Designing a minibinder against a Solirubrobacterales DNA methyltransferase

The target is a class I SAM-dependent DNA methyltransferase from Solirubrobacterales, possibly a single domain of it.

Target sequence: MSAPDFEARYRADPDPWSTATSPYEQEKRERSLAACGPGPFRRAVDLGCGTGALAAGLAPRCRELLALDAARSAVAVARDALREHPGARAHVATLPRDLPDGSFDLVVAAELLYYLPGRSLTAVLAWLDGALAPGGRVLAVHWAGSAPDLLHDADTVHEAILARPGLRSVLTHRGDRYRLDLLESP

Starting binder, 67 residues: DEELEDYIEDLVLLLVVLIRAIQYFIKAVKNGSSDSKIEDIFDRIKRLIKNIRAAIKAIIEAYKKQQ

In silico complex, binder last:
């Protein structure tokens, strides 16, 4: 199975999920930011950043923030959203090929993992084992609904992360609308 | 075949998640958790079994395409 064509979606509508105006998206973003904590984070990455709404909220807490997305049109919007944060940058990246090197004290995977086919998902999870600094954190947030372009459901990808032996669960939120887990590398 | 390898990796991941769900179910029963909590875990197990069956079918079909 293939990942959806997100570039076509972002070309047609620069905010196809209404992340700027949706009360659901706003509440989910606020809970995600609260779960991450106040920082400061030395180096954070947002995998699949979309329009950059969550990344923009994180950027004031980060010395360096990488916001990554495969869609050029989404990255253009994210760059604009991050323009006033000199430590934050948005880049076009196809995962797992373009997974960044080095260590992070925060990794965010919001609305991403359940779009990845099996080898790609496995590779991202394996990368995570080596990408976290000691005490580094992973935030995972996924809509709990169902759609034809989702290759997995939220619970499946969240339980797959929780199965990583080097990660410990810090916080779980299971709502009707989305699942959130915060994990920590010891 | 990359498609076949994707389906195999999906199956492996689903099996790991199924084992975790079964462990949660057993723990919830032993701890006397509420009926609704036990039912929610069981519903997750049922969905996982359905998805595992679908992954196995996809592997078989992808393997046949290679022949």
């Amino acid at each position: 199975m293939s990942a959806p064509d997100f570039e076509a979606r972002y070309r047609a509508d620069p905010d196809p999920w209404s992340t700027a105006t949706s009360p659901y998206e706003q509440e989910k973003r606020e809970r995600s930011l609260a779960a991450c904590g106040p920082g400061p984070f030395r180096r954070a990455v947002d995998l699949g950043c979309g329009t950059g709404a969550l990344a923009a909220g994180l950027a004031p807490r980060c010395r360096e923030l990488l916001a990554l997305d495969a869609a050029r049109s989404a990255v253009a919007v994210a760059r604009d959203a991050l323009r006033e944060h000199p430590g934050a940058r948005a880049h076009v990246a196809t995962l797992p090929r373009d997974l960044p090197d080095g260590s992070f004290d925060l990794v965010v995977a919001a609305e991403l993992l359940y779009y990845l086919p099996g080898r790609s998902l496995t590779a991202v999870l394996a990368w995570l084992d080596g990408a976290l600094a000691p005490g580094g954190r992973v935030l995972a947030v996924h809509w709990a609904g169902s759609a034809p372009d989702l290759l997995h459901d939220a619970d499946t990808v969240h339980e797959a992360i929780l199965a990583r032996p080097g990660l410990r669960s810090v916080l779980t939120h299971r709502g009707d609308r989305y699942r959130l887990d915060l994990l920590e590398s010891p | 075949d990359e498609e076949l390898e994707d389906y195999i990796e999906d199956l492996v991941l689903l099996l790991v998640v199924l084992i975790r769900a079964i462990q949660y179910f057993i723990k919830a029963v032993k701890n006397g958790s509420s009926d609704s909590k036990i039912e929610d875990i069981f519903d997750r197990i049922k969905r996982l079994i359905k998805n595992i069956r679908a992954a196995i079918k996809a592997i078989i079909e992808a393997y046949k395409k290679q022949q």

The site spans two helical stretches of the target, G118 to T122 and an acidic one from D155 to A163, plus loop residues including P117, H152 and D153. The binder meets it mainly with helix 1, joined by helix 2. Everything said here about structure and binding comes from computation, not measurement.

1. Were the binder to take on E5Q and D6F, the predicted result would be a large loss of binding. Both original helix 1 residues form salt bridges with target R119, and D6 also hydrogen-bonds to its backbone. The mutant has no reliable placement, plausibly because neutral replacements cannot pair with that charge.

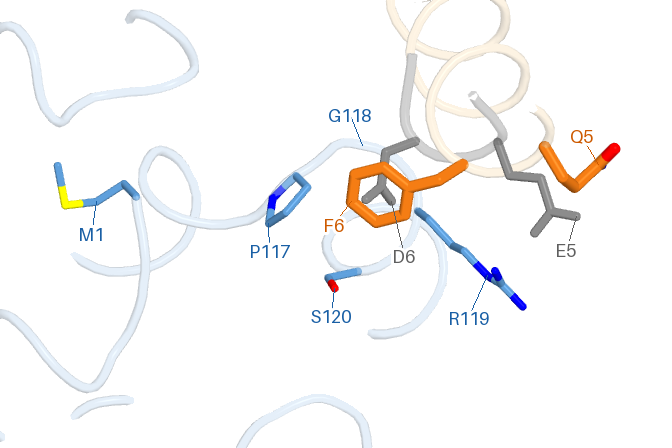
Binder changes D6F and E5Q near target P117 and R119, with old side chains gray, new ones orange and target residues blue. Here and below, any dashes link polar atoms that lie close in one sampled model; the discussion ignores those that don't recur across predictions.

2. In the presence of E9G and D10T, predicted binding appears greatly diminished. Binder T10 keeps the hydrogen bond to target G118's backbone, but G9 loses the one to target T122, and binder E2 and D6 lose links to target R119. Glycine, lacking a side chain and poor in helices, is the likelier cause.

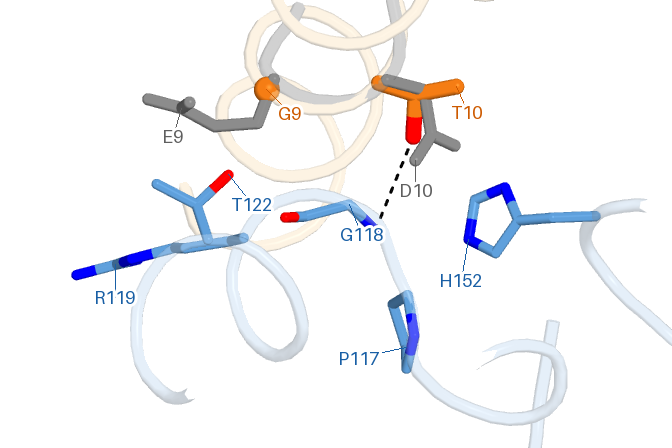
E9G and D10T beside target G118, R119 and T122.

3. Binding is examined for the R44N and L48Y mutant, and the prediction is rough parity with the running best. On helix 2, N44 gives up a salt bridge with target E159 but removes a positive charge near target R174, while Y48 only grazes the surface. Binder R47 gains a bridge to target D153, so the effects may cancel.

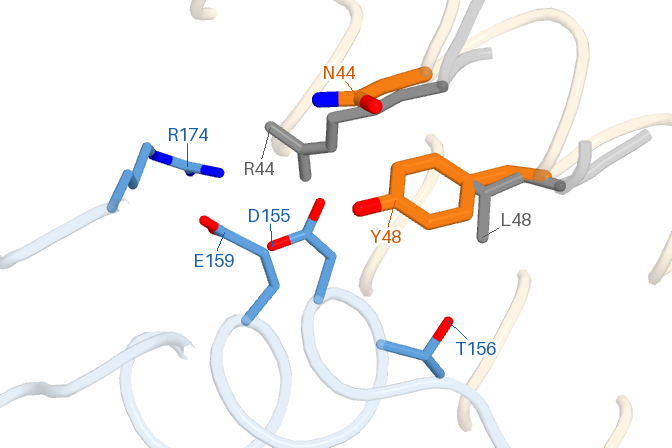
R44N and L48Y near target D155, E159 and R174.

4. With E5Y and E9S, predicted affinity is roughly maintained. Binder Y5 and S9 still rest against target R119, though position 5 loses its salt bridge and position 9 its hydrogen bond to target T122. Those bonds seem dispensable here, so the running best stands.

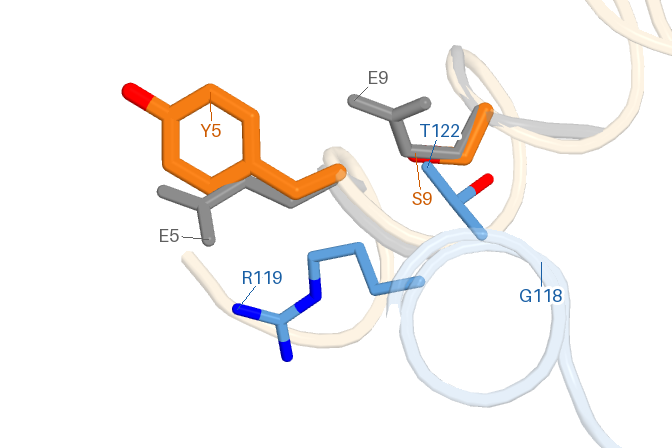
E9S and E5Y beside target G118, R119 and T122.

5. Next come D6W and R20N, and the predicted call is sharply reduced binding. Binder D6 pairs with target R119, and binder R20, farther along helix 1, with target E159. The mutant removes both charge pairs and cannot be placed with confidence; either change could be responsible.

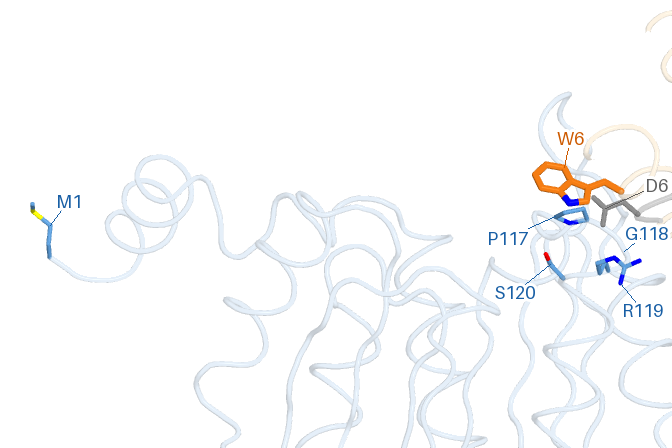
D6W beside target P117, G118 and R119.

6. Here is the call for V12K and A58N: predicted binding is up. Neither position, on helices 1 and 2 respectively, touches the target consistently before or after, so contacts do not explain the gain. Both changes enter the running best.

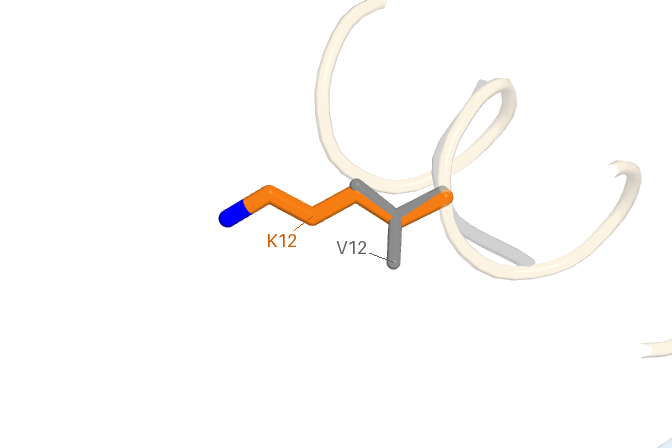
V12K, with no target residue near enough to draw.

7. Adopting D6E and E9N would bring a large predicted loss of binding. The original residues hydrogen-bond to target R119's backbone and to target T122, respectively, and the mutant finds no dependable pose. Glutamate retains the charge at position 6, so aspartate's shorter reach may matter, though E9N clouds that inference.

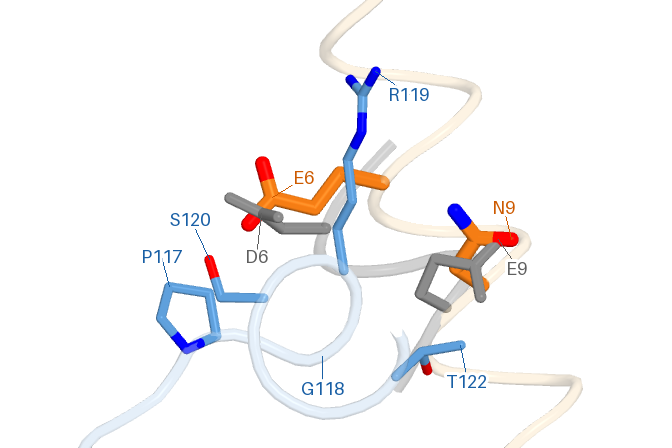
D6E and E9N near target R119 and T122.

8. When D6W and R20N are tried on the updated running best, predicted binding appears much diminished. Here binder R20 also hydrogen-bonds to target L162's backbone. Placement is again unreliable, suggesting that K12 and N58 cannot make up for losing D6 and R20 together.

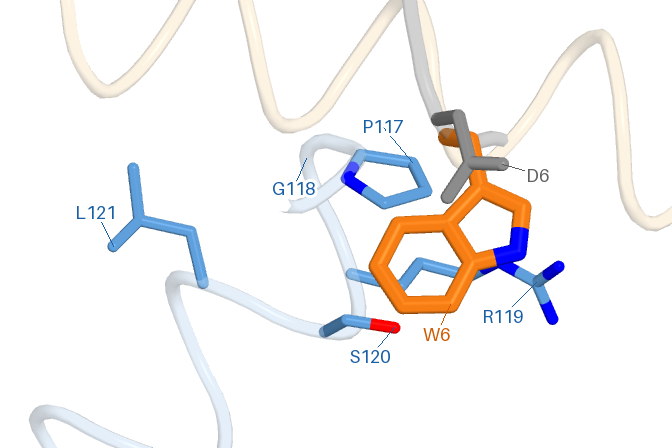
D6W near target P117 and R119, with the mutant laid onto the earlier design's pose.

9. For the E2M and R20W mutant, the computed result is a large loss relative to the running best. Binder E2 and R20 pair with target R119 and E159, respectively. Hydrophobic replacements can form neither salt bridge, which may be why no convincing pose emerges.

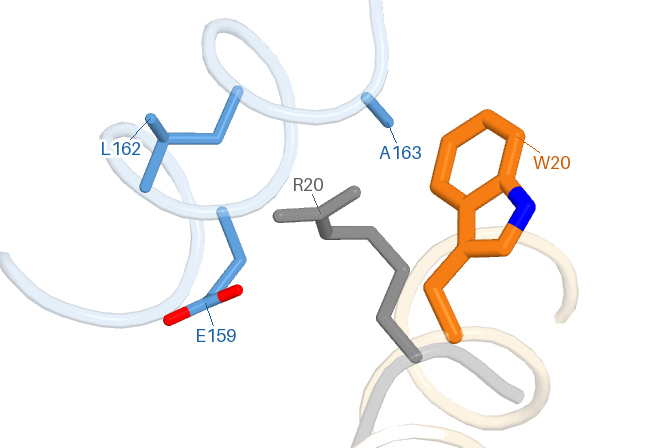
R20W beside target E159, L162 and A163.

10. With E5I and L14K, predicted affinity falls steeply. Binder I5 stays against target R119, while K14, replacing a leucine that skims target T156, presses against it and hydrogen-bonds to target H152. Binder R44 regains its bridge to target E159, but binder E9 and D10 lose their hydrogen bonds and E2 leaves target R119. The new contacts may cost helix 1 its seating.

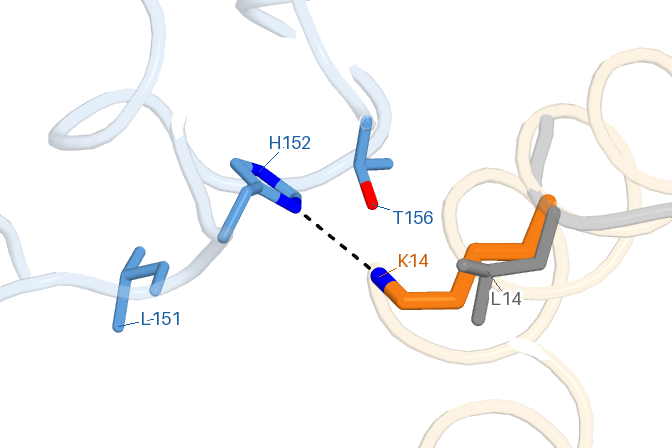
L14K near target L151, H152 and T156.

11. Now take L13T and R44F, whose predicted call is enhanced binding. Binder R44 sits near the like charges of target R174 and R179, whereas F44 lies against target D155, T156 and E159. Binder R20 and R47 also gain polar contacts, while T13 only brushes target L121 and A160, where leucine was snug. Relieved repulsion and aromatic packing may outweigh that sacrifice, and both changes are kept.

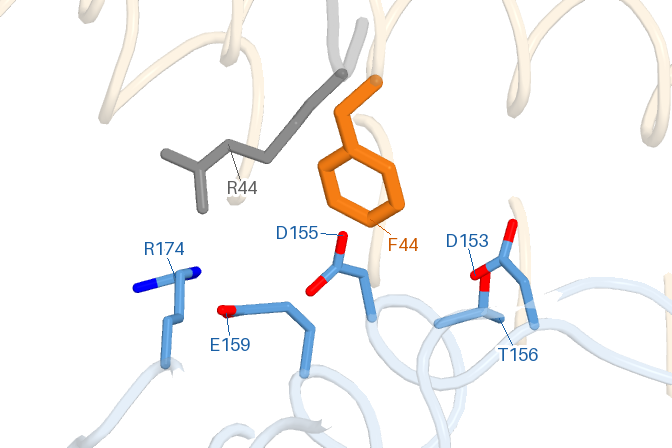
R44F among target D155, T156, E159 and R174.

12. The call for D10T and T13I is that predicted binding is up. Binder I13 restores close contact with target L121, while T10 gives up the hydrogen bond to target G118. Hydrophobic packing plausibly drives the gain, although the changes are not tested separately. Both join the running best.

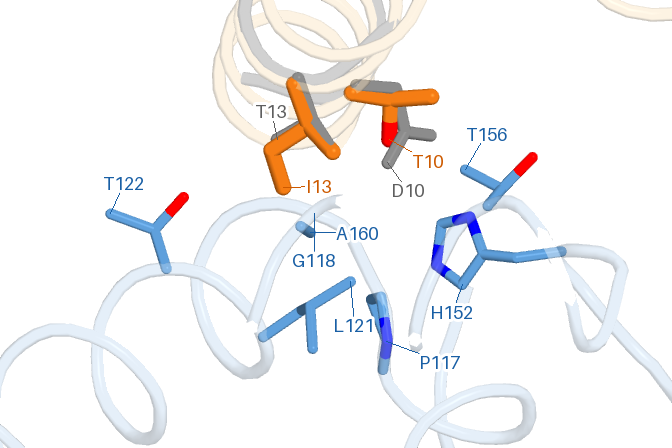
T13I and D10T near target G118, L121 and H152.

13. Introducing E5G and E9D would leave predicted binding about the same. Binder D9 preserves the hydrogen bond to target T122, but G5 scarcely reaches target R119, and binder E2 and D6 lose their salt bridges to it. The full acidic cluster thus seems unnecessary. Neither change is kept.

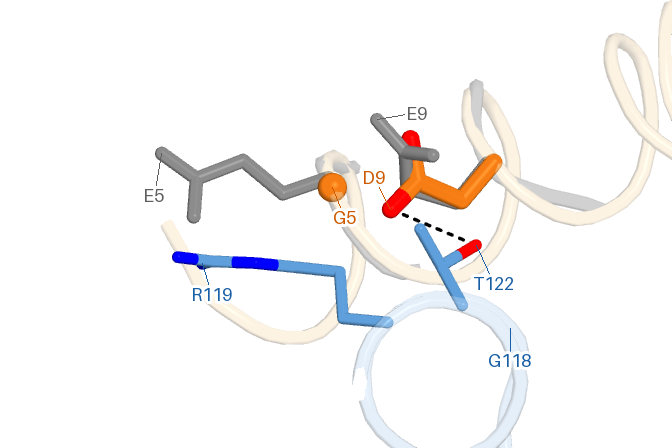
E9D and E5G beside target G118, R119 and T122.

14. With E9K and R47A present, predicted binding appears far weaker. Lysine brings a positive charge near target R119, and alanine removes binder R47's salt bridges to target D153 and D155. Either could explain the lack of a trustworthy pose.

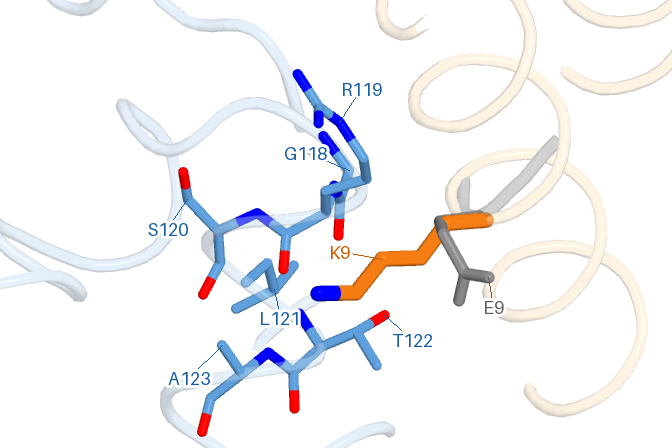
E9K near target R119 and T122, with the mutant laid onto the earlier design's pose.

15. Binding is modelled for V16S and V17Y, and the result is a large loss against the running best. Binder V16 only grazes target A163, but V17 nestles against target T156, E159 and A160. The mutant has no credible placement, perhaps because tyrosine is too bulky there.

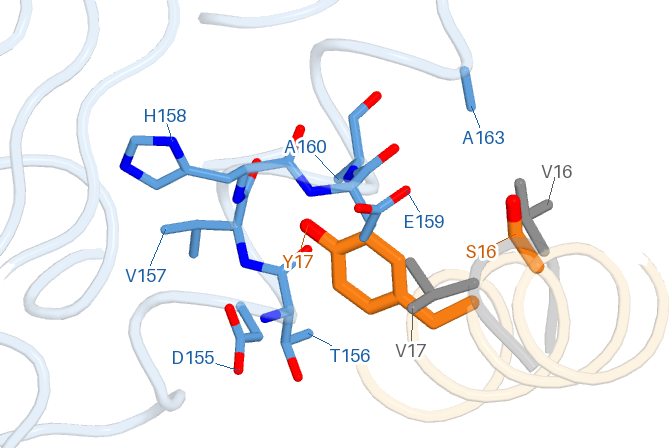
V17Y and V16S near target T156, A160 and A163, with the mutant laid onto the earlier design's pose.

16. The E9W and R20F mutant's predicted affinity drops sharply. Both rings touch the target, but W9 lacks the hydrogen bond to target T122 and F20 the salt bridge to target E159. Binder E2 and E5 also lose their bridges to target R119. Aromatic contact seems a poor substitute for this polar network.

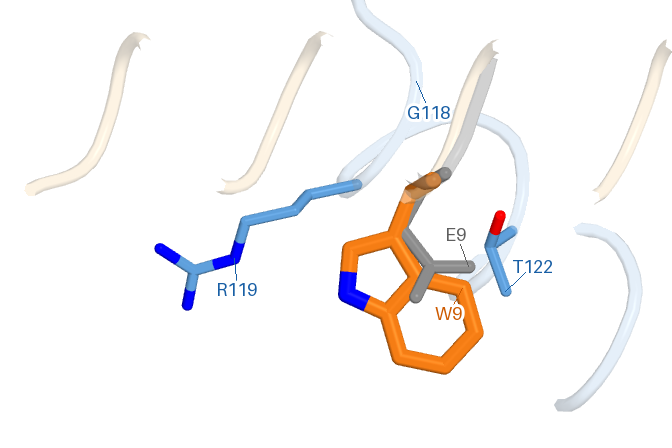
E9W beside target G118, R119 and T122.

The best design comes from mutant 12 and carries D10T, V12K, L13I, R44F and A58N. Its interface is modelled with confidence, and its predicted binding is far better than the starting design's.

Final sequence: DEELEDYIETLKILLVVLIRAIQYFIKAVKNGSSDSKIEDIFDFIKRLIKNIRAAIKNIIEAYKKQQ

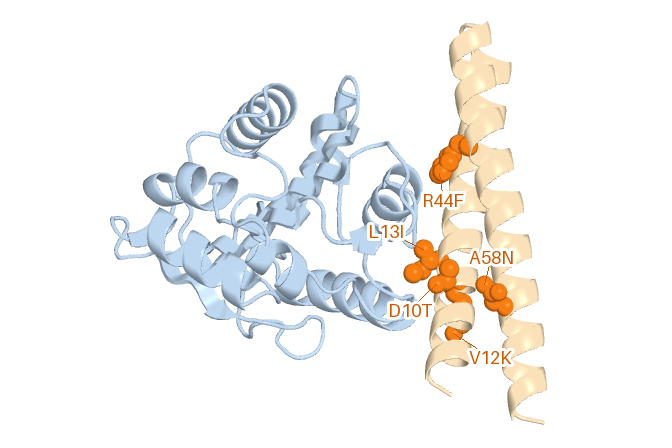
The final complex, with the target pale blue, the binder pale orange and side chains that differ from the start as orange spheres.

Because changes come in pairs, lessons about single positions are inferences. The predictions favor a binder with complementary charges around a compact hydrophobic middle. Near target R119, they favor acidic residues, especially binder D6; position 5 is more forgiving, and position 9 accepts glutamate, aspartate or serine. In the middle, binder I13 suits target L121, and the small V17 suits target T156 and A160. Along the acidic stretch, binder R20 and Y24 engage target E159, R47 pairs with target D153 and D155, and phenylalanine adds packing at position 44.

The predictions argue against replacing binder D6 or R20, since every mutant that does so fares far worse. They also counsel caution with lysine at 9 or 14, glycine, asparagine or tryptophan at 9, bulk at 17, and removing the charge at 47.